# Designing an antibody against a Fusarium TUDOR domain protein

The target is a hypervirulence associated TUDOR domain-containing protein from Fusarium, possibly just one domain of it. The site runs from the F/V/G/D stretch before a strand to a neighbouring histidine-bearing loop, and the binder is an antibody Fv.

Target sequence: MSSDEATNNFVFSNDEDRPHVDRADTIPPFFVGDKVKVLLSDGSTEGPYLVASVIPPDRCTLCHPGNHKKAKDGAVIEMAVLEAA

Starting design: VH: QVQLQQSGSELVRPGASVKLSCKASGYTFTDSQIHWVKQRPGQGLEWIGTISTQNGGTYYDEKFKNKATLTVDTSSSTAFMQLSSLTSEDSAVYFCTRFYFDEDTFTFSTYWGQGTLVTVSA VL: QAVVTQESALTTSPGETVTLTCRSSTGAVTDLGLTNWVQEKPDHFFTGLIGDFNNKEPGVPARFSGSLIGHKAALTITGAQTEDESVYFCALYLNRKWVFGGGTKLTVL

Computed backbone of the complex, before any changes:
């Protein structure tokens, strides 16, 4: 596993019935404090923001760097629309 | 009250592996991530890597990518770090830490476990 | 390979104001990234002080404050107390990795 994610991503648990649902080859994991941009539907980006609260399995809230106030009125954001900034 | 309770000291031989544990309590385990940090005697701190407690995703410092393996067990609220192919350079105190956003104060905050001493001795 | 540099040691006296600094080899420390400060007391007892930049963590005494000064992160203790004698580490979050400084040993005499 792991990373390979590194390595293209492949190292997996002892459970053969789990096809490594945590595929790094799809959406990179984001951690609390990561600096990100939001990809908008028109192809532009908005940010930077910091990942604030993380909501399982793949959502989060964002805050403004420096003052940590809620970004986007506290909206819950799918990590799939985030890019590393 | 937040606690990160780490497993007890380890005395191990070179070439062996060891698995350290970090049991969380006092908060919702899946709402943040766990970082691991190494402190050798008389030296500073080295960040090893981070694991998401939600999906098990990891990110390591390059120095530790082939040394440490981070995992979590959400049913027991426990994070683990396995160290492989131990050498004397792996003798250190290892900490787990929680880095999280505190919604009540709008601050990023940390909490540190008490550390686990690993001694690698021939 | 970022290097984070702190003073190795500082000496102050009770009641004095002392400032510890934290510099990055890769550029100025700004409020767009994360800057963390932690205190180490004997027997590896670590307590978070500043989660990021100037935001004190809950329960940290009022005499501690974080700031940016001259492109460096700074931790200021206003009215130092003998119990503040400790090692203080800063950490910067650079390219999704935490990089710790070497730590500052503060002596309060």
């Amino acid at each position: 596993m792991s990373s390979d994610e590194a390595t293209n991503n492949f190292v997996f648990s002892n459970d053969e019935d789990r096809p490594h649902v945590d595929r790094a080859d799809t959406i990179p994991p984001f951690f609390v404090g990561d600096k990100v941009k939001v990809l908008l539907s028109d192809g532009s980006t908005e940010g930077p923001y910091l990942v604030a609260s993380v909501i399982p399995p793949d959502r989060c809230t964002l805050c403004h760097p420096g003052n940590h106030k809620k970004a986007k009125d506290g909206a819950v954001i799918e990590m799939a629309v985030l890019e590393a900034a | 009250q937040v606690q990160l309770q780490q497993s007890g000291s380890e005395l191990v031989r070179p070439g062996a592996s060891v698995k350290l544990s970090c049991k969380a309590s006092g908060y919702t385990f899946t709402d943040s991530q766990i970082h691991w940090v190494k402190q050798r005697p008389g030296q500073g701190l080295e960040w090893i890597g981070t694991i998401s407690t939600q999906n098990g995703g990891t990110y390591y410092d390059e120095k530790f990518k082939n040394k440490a393996t981070l995992t979590v067990d959400t049913s027991s609220s426990t994070a683990f770090m396995q160290l492989s192919s131990l050498t004397s350079e792996d003798s250190a105190v290892y900490f787990c830490t929680r880095f999280y956003f505190d919604e009540d104060t709008f601050t990023f905050s940390t909490y540190w476990g008490q550390g686990t001493l690993v001694t690698v001795s021939a | 390979q970022a290097v984070v540099t702190q003073e190795s040691a500082l000496t102050t006296s009770p009641g004095e104001t002392v400032t510890l600094t934290c510099r990055s080899s890769t550029g100025a420390v700004t409020d767009l990234g994360l800057t963390n400060w932690v205190q180490e007391k004997p027997d590896h007892f670590f307590t978070g002080l500043i989660g990021d930049f100037n935001n004190k963590e809950p329960g940290v005494p009022a005499r501690f404050s974080g700031s940016l000064i001259g492109h460096k992160a700074a931790l200021t203790i206003t009215g130092a107390q003998t119990e503040d004698e400790s090692v203080y580490f800063c950490a910067l979050y650079l390219n999704r990795k935490w990089v710790f400084g070497g730590g500052t040993k503060l002596t309060v005499l």

Nothing here was measured: all structures and outcomes are computed predictions. H: and L: mark the antibody's heavy and light chains, each numbered sequentially, and unprefixed residues belong to the target. Each step changes the best design so far, and its swaps carry forward only if they improve on it.

## The heavy-chain loops around F31 and H68

Step 1. H:T50 and H:S52 both rest on F31. Which binds more strongly, the starting design or a variant with H:T50S and H:S52T?

Prediction: The starting design, by far. Both new residues still touch F31, but the binder shifts and L:R96 loses that ring. Moving a methyl group between these positions may spoil a close fit.

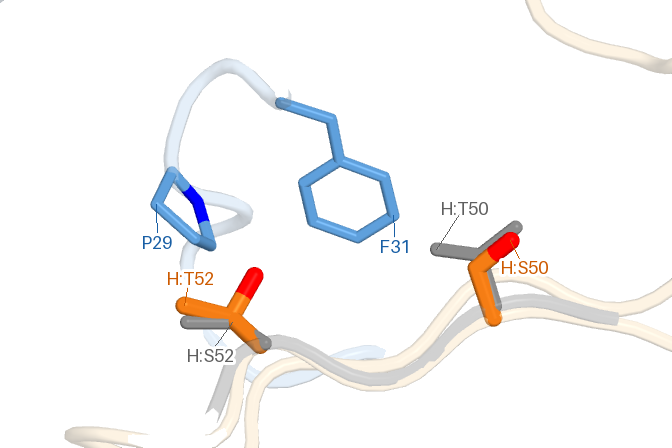
H:T50S and H:S52T near P29 and F31, with the old binder laid onto the new pose, old side chains gray, new ones orange and target residues blue. In every panel, a dashed line is a polar contact in that particular model; the text counts only contacts that most of the models share.

Step 2. H:F101 lies against A52 and H68, and L:N55 against H68. How do H:F101I and L:N55F alter recognition?

Prediction: It worsens sharply. H:I101 trades A52 for V32, L:F55 adds N67, and the shifted binder loses the hydrogen bond from H:E103 to S53. A branched side chain may substitute poorly for the flat ring, though either swap could be responsible.

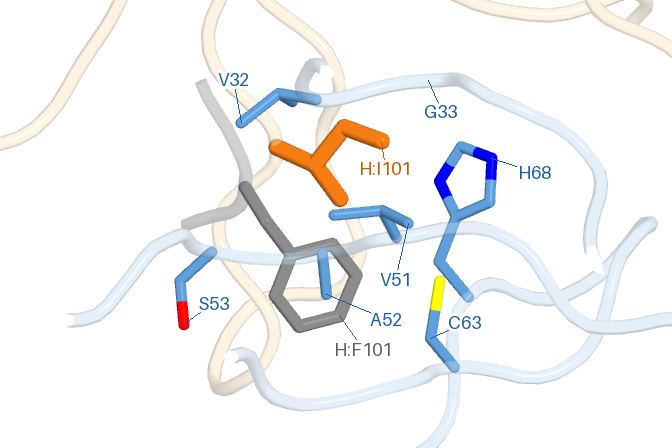
H:F101I with V32, A52, C63 and H68.

Step 3. H:S52 touches F31, which H:G57 only grazes. Do H:S52Q and H:G57Y make the binder stick better?

Prediction: Yes, binding improves, and both swaps carry forward. H:Q52 keeps F31, reaches V54 and hydrogen-bonds to the F30 backbone, while H:Y57 meets P29. H:Q54 and H:F106 also gain hydrogen bonds. The longer side chains probably fill unused space.

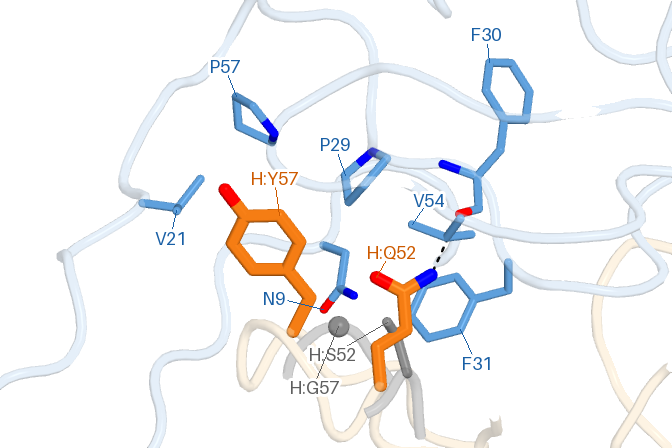
H:S52Q and H:G57Y among P29, F30, F31 and V54.

Step 4. H:Y57 rests on P29, while H:F106 touches H68 and K69 and bonds to H68 through its backbone. Should we expect H:Y57S and H:F106L to boost binding?

Prediction: No, expect about the same. H:S57 only brushes the target and H:E103 loses its hydrogen bonds, but H:L106 keeps the old contacts. Neither ring seems essential here.

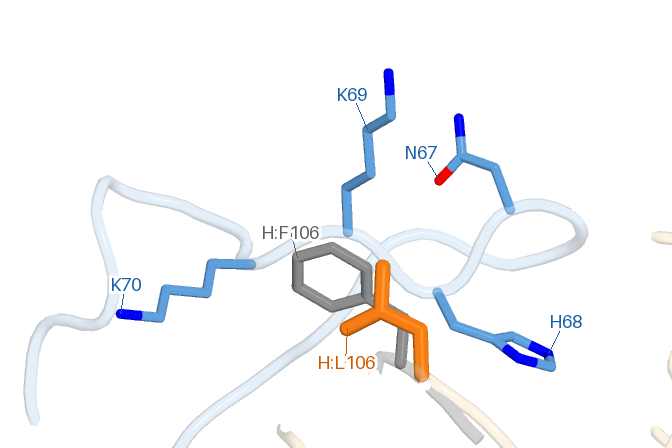
H:F106L beside H68, K69 and K70.

## The light chain at G33 and D34

Step 5. L:L34 and L:Y93 both touch G33, and the tyrosine hydrogen-bonds to D34. Is the variant with L:L34V and L:Y93I a poorer binder?

Prediction: No, an equivalent one. L:I93 keeps G33 but gives up D34, while L:V34 adds L50. The extra nonpolar contact may offset the lost bond.

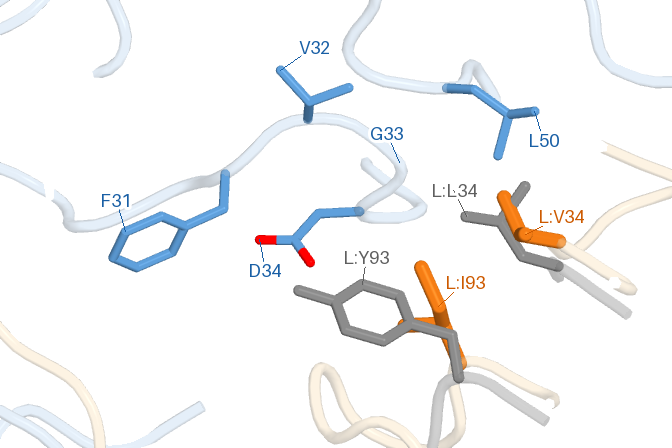
L:L34V and L:Y93I near G33, D34 and L50.

Step 6. The same two residues, at G33 and D34, now undergo L:L34I and L:Y93L. Which binds more strongly, this variant or the best design so far?

Prediction: Neither; they look equivalent. Again L50 is gained and the D34 bond lost, suggesting that this patch accepts several aliphatic shapes.

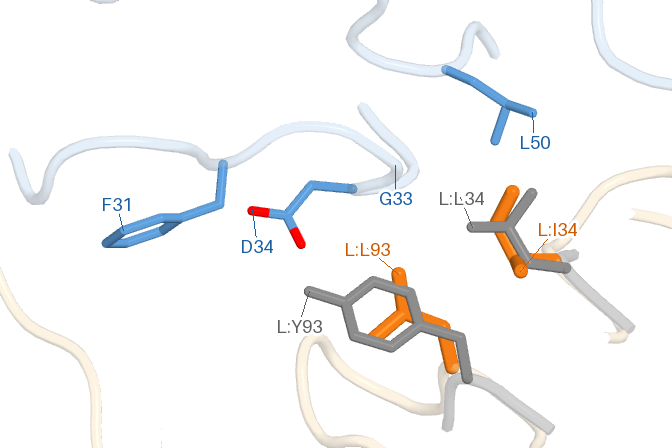
L:L34I and L:Y93L near G33, D34 and L50.

Step 7. H:F106 sits at H68 and K69, and L:L34 at G33. How do H:F106Y and L:L34S alter recognition?

Prediction: It worsens. H:Y106 slides to K69 and K70, losing the H68 bond, and L:S34 makes no lasting contact. Serine may be too small and polar to cover G33, though the tyrosine could contribute to the decline.

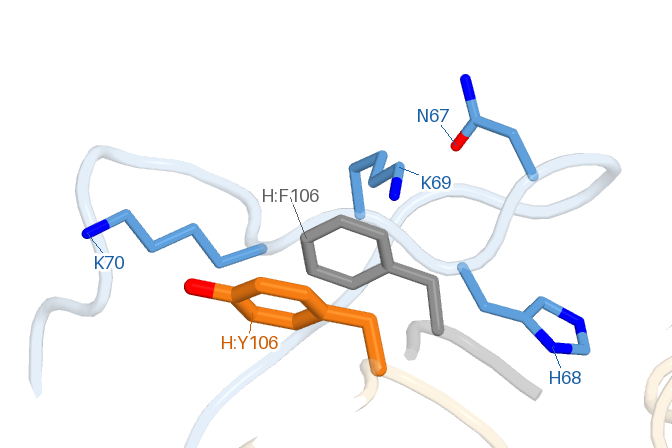
H:F106Y alongside H68, K69 and K70.

## The span from F31 to H68

Step 8. H:Q54 touches P56 and hydrogen-bonds to the V54 backbone, and H:F99 rests on V32. Do H:Q54L and H:F99R make the binder stick better?

Prediction: No, binding gets worse. H:L54 keeps only P56, and H:R99 finds no stable partner. A charged side chain probably suits the nonpolar V32 poorly.

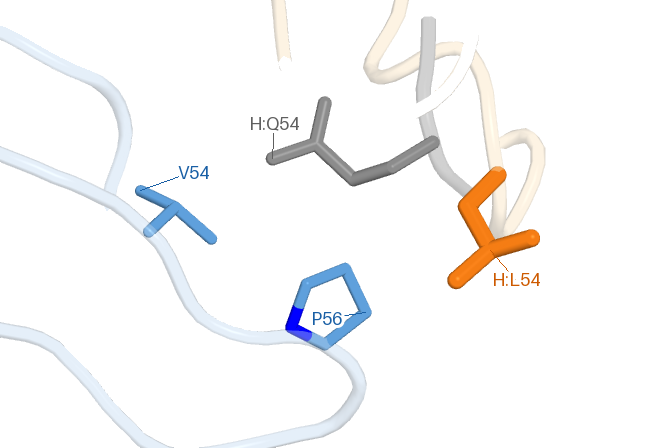
H:Q54L next to V54 and P56.

Step 9. H:Q33 touches F31 and V32 and bonds to the V32 backbone, while H:E103 hydrogen-bonds to S53 and T61. Should we expect H:Q33Y and H:E103N to boost binding?

Prediction: No, expect a steep decline. H:Y33 keeps the old contacts, but H:N103 loses T61, and H:Q52 and H:Q54 lose their backbone partners. The bulky ring may push the binder out of position.

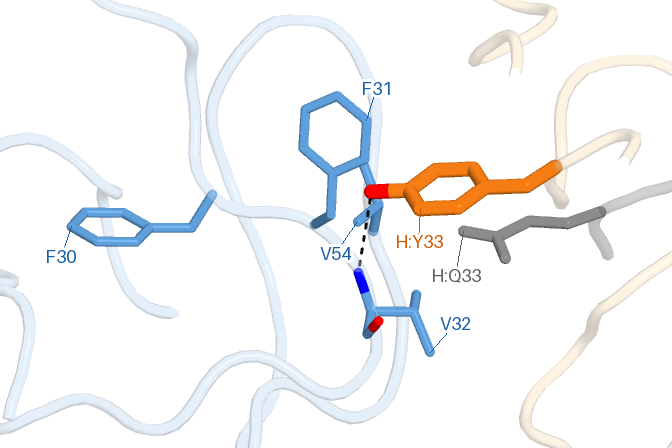
H:Q33Y by F30, F31 and V32.

Step 10. H:Y59 lies on F31, and L:Y93 touches G33 and bonds to D34. Is the variant with H:Y59I and L:Y93D a poorer binder?

Prediction: Yes, a poorer one. H:I59 still touches F31, but L:D93 puts a negative charge beside D34. Repulsion is plausible, since uncharged replacements there were tolerated.

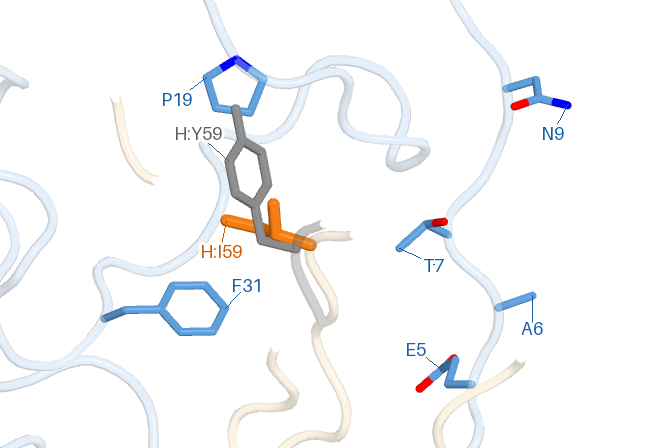
H:Y59I with F31, A6, T7 and N9.

Step 11. H:Y59 meets F31, and H:F101 now contacts A52, C63 and H68. Which binds more strongly, the best design so far or a variant with H:Y59D and H:F101G?

Prediction: The best design so far, by a wide margin. H:D59 stays on F31, but H:G101 hardly reaches the target and its neighbours rearrange. Removing the ring probably leaves a gap, and aspartate is an unlikely partner for phenylalanine.

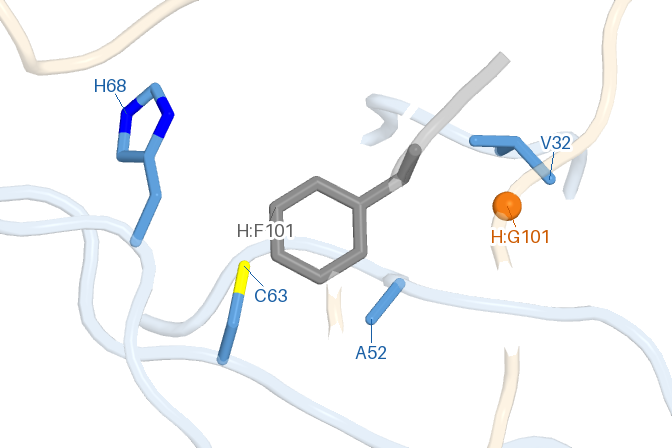
H:F101G facing V32, A52, C63 and H68.

Step 12. H:T58 only skims F31, and L:L34 touches G33. How do H:T58R and L:L34Q alter recognition?

Prediction: It worsens greatly. H:R58 forms a salt bridge with D22 and L:Q34 retains G33, yet the binder shifts, costing H:F106 its H68 bond and L:Y93 its G33 contact. The new charge pair apparently cannot compensate.

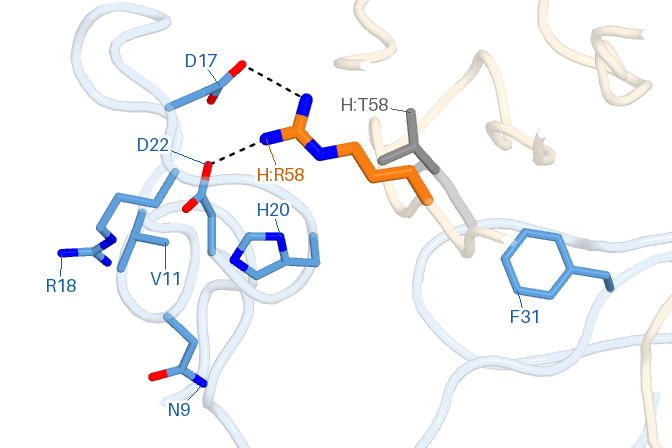
H:T58R near D22, N9 and F31.

Step 13. H:Q54 engages P56 and the V54 backbone, and H:F106 engages H68 and K69. Do H:Q54A and H:F106G make the binder stick better?

Prediction: Yes, binding improves, and both swaps carry forward. H:A54 keeps P56, and H:G106 keeps the H68 bond, which needs no side chain. The binder shifts: H:Q52 loses its F30 bond, but H:Y57 reaches T7 and H:T58 hydrogen-bonds to N9. Trimming bulk may allow this closer approach to the target's N-terminal segment.

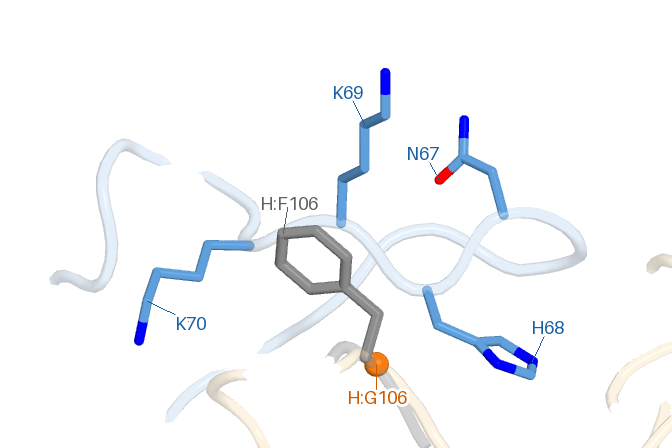
H:F106G beside H68, K69 and K70.

## CDR-H2, the N-terminal segment and the core

Step 14. H:N55 hydrogen-bonds to the P57 backbone, and L:L34 touches G33. Should we expect H:N55L and L:L34H to boost binding?

Prediction: No, expect a large drop. H:L55 touches P57 but cannot make that bond. L:H34 gains a bond to the G33 backbone, yet H:T58 lets go of N9. The asparagine may help position CDR-H2.

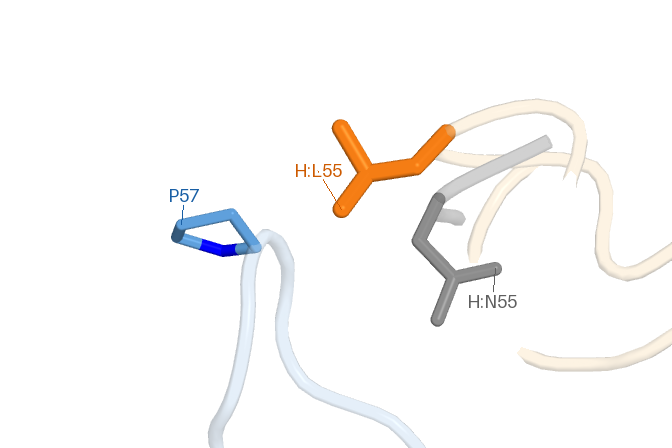
H:N55L at P57, with the old binder laid onto the new pose.

Step 15. H:Q33 holds F31 and V32, and H:F101 covers A52, C63 and H68. Is the variant with H:Q33E and H:F101Y a poorer binder?

Prediction: Yes, it is poorer. Both keep their contacts, and H:Y101 adds bonds to the H68 and K70 backbones. However, the binder shifts and CDR-H2 loses contacts with T7 and N9, which may outweigh the gains.

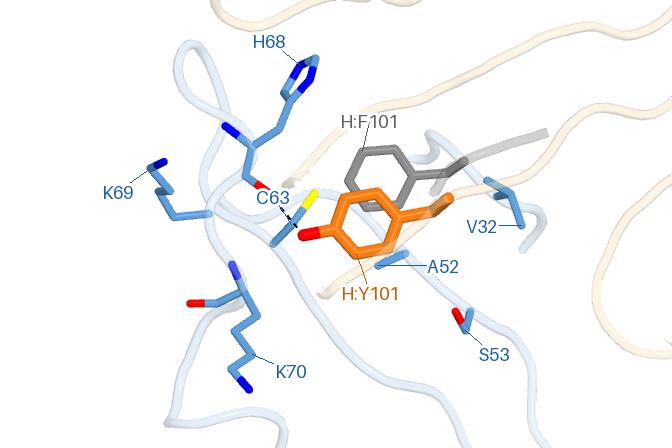
H:F101Y among A52, C63, H68 and K70.

Step 16. H:Q33 holds F31 and V32, and L:D31 touches G66, bonding backbone to backbone. Which binds more strongly, the best design so far or a variant with H:Q33R and L:D31V?

Prediction: The best design so far, by a long way. H:R33 keeps the V32 backbone bond but no longer nestles against that residue, and L:V31 loses the G66 bond. Contacts with T7 and N9 disappear too, so the disturbance seems to spread.

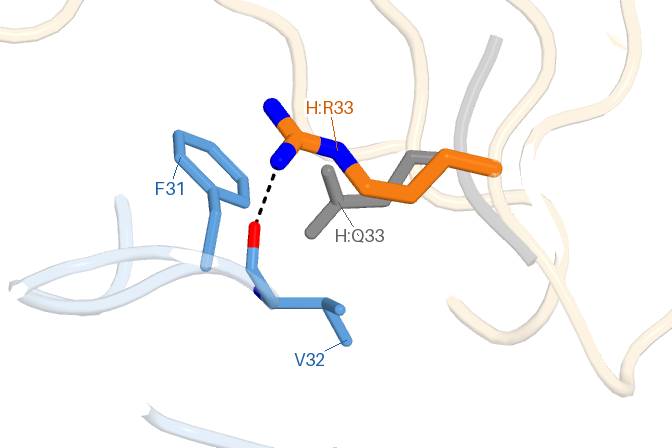
H:Q33R against F31 and V32.

## What the target wants

The best design overall comes from step 13. It carries H:S52Q, H:G57Y, H:Q54A and H:F106G, and is predicted to bind better than the start, with a confidently modelled interface.

Final design: VH: QVQLQQSGSELVRPGASVKLSCKASGYTFTDSQIHWVKQRPGQGLEWIGTIQTANGYTYYDEKFKNKATLTVDTSSSTAFMQLSSLTSEDSAVYFCTRFYFDEDTGTFSTYWGQGTLVTVSA VL: QAVVTQESALTTSPGETVTLTCRSSTGAVTDLGLTNWVQEKPDHFFTGLIGDFNNKEPGVPARFSGSLIGHKAALTITGAQTEDESVYFCALYLNRKWVFGGGTKLTVL

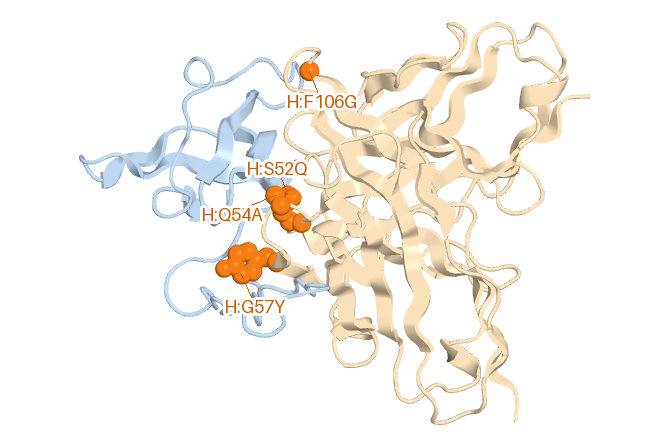
The whole final complex, target pale blue and binder pale orange, with side chains that differ from the start as orange spheres.

Because every step pairs two swaps, preferences at single positions remain inferences. Around F31 and V32, the predictions favor glutamine at H:33 and H:52, threonine at H:50, and rings at H:59 and H:99. Across A52, C63 and H68, they favor phenylalanine at H:101, flanked by H:F108 and by H:E103 bonding to S53 and T61.

Small residues at H:54 and H:106 are favored together. In that design, H:N55 bonds to P57, while H:Y57, H:T58 and framework residues H:T71 to H:T74 meet the N-terminal segment. On the light chain, the predictions favor an aliphatic residue at L:34 and an uncharged one at L:93, with L:R96 paired to D34 and L:D31 bonded to G66.

They disfavor polar replacements at L:34, negative charge beside D34, charged or bulky replacements facing V32, and new salt bridges or hydrogen bonds that come at the expense of the overall fit.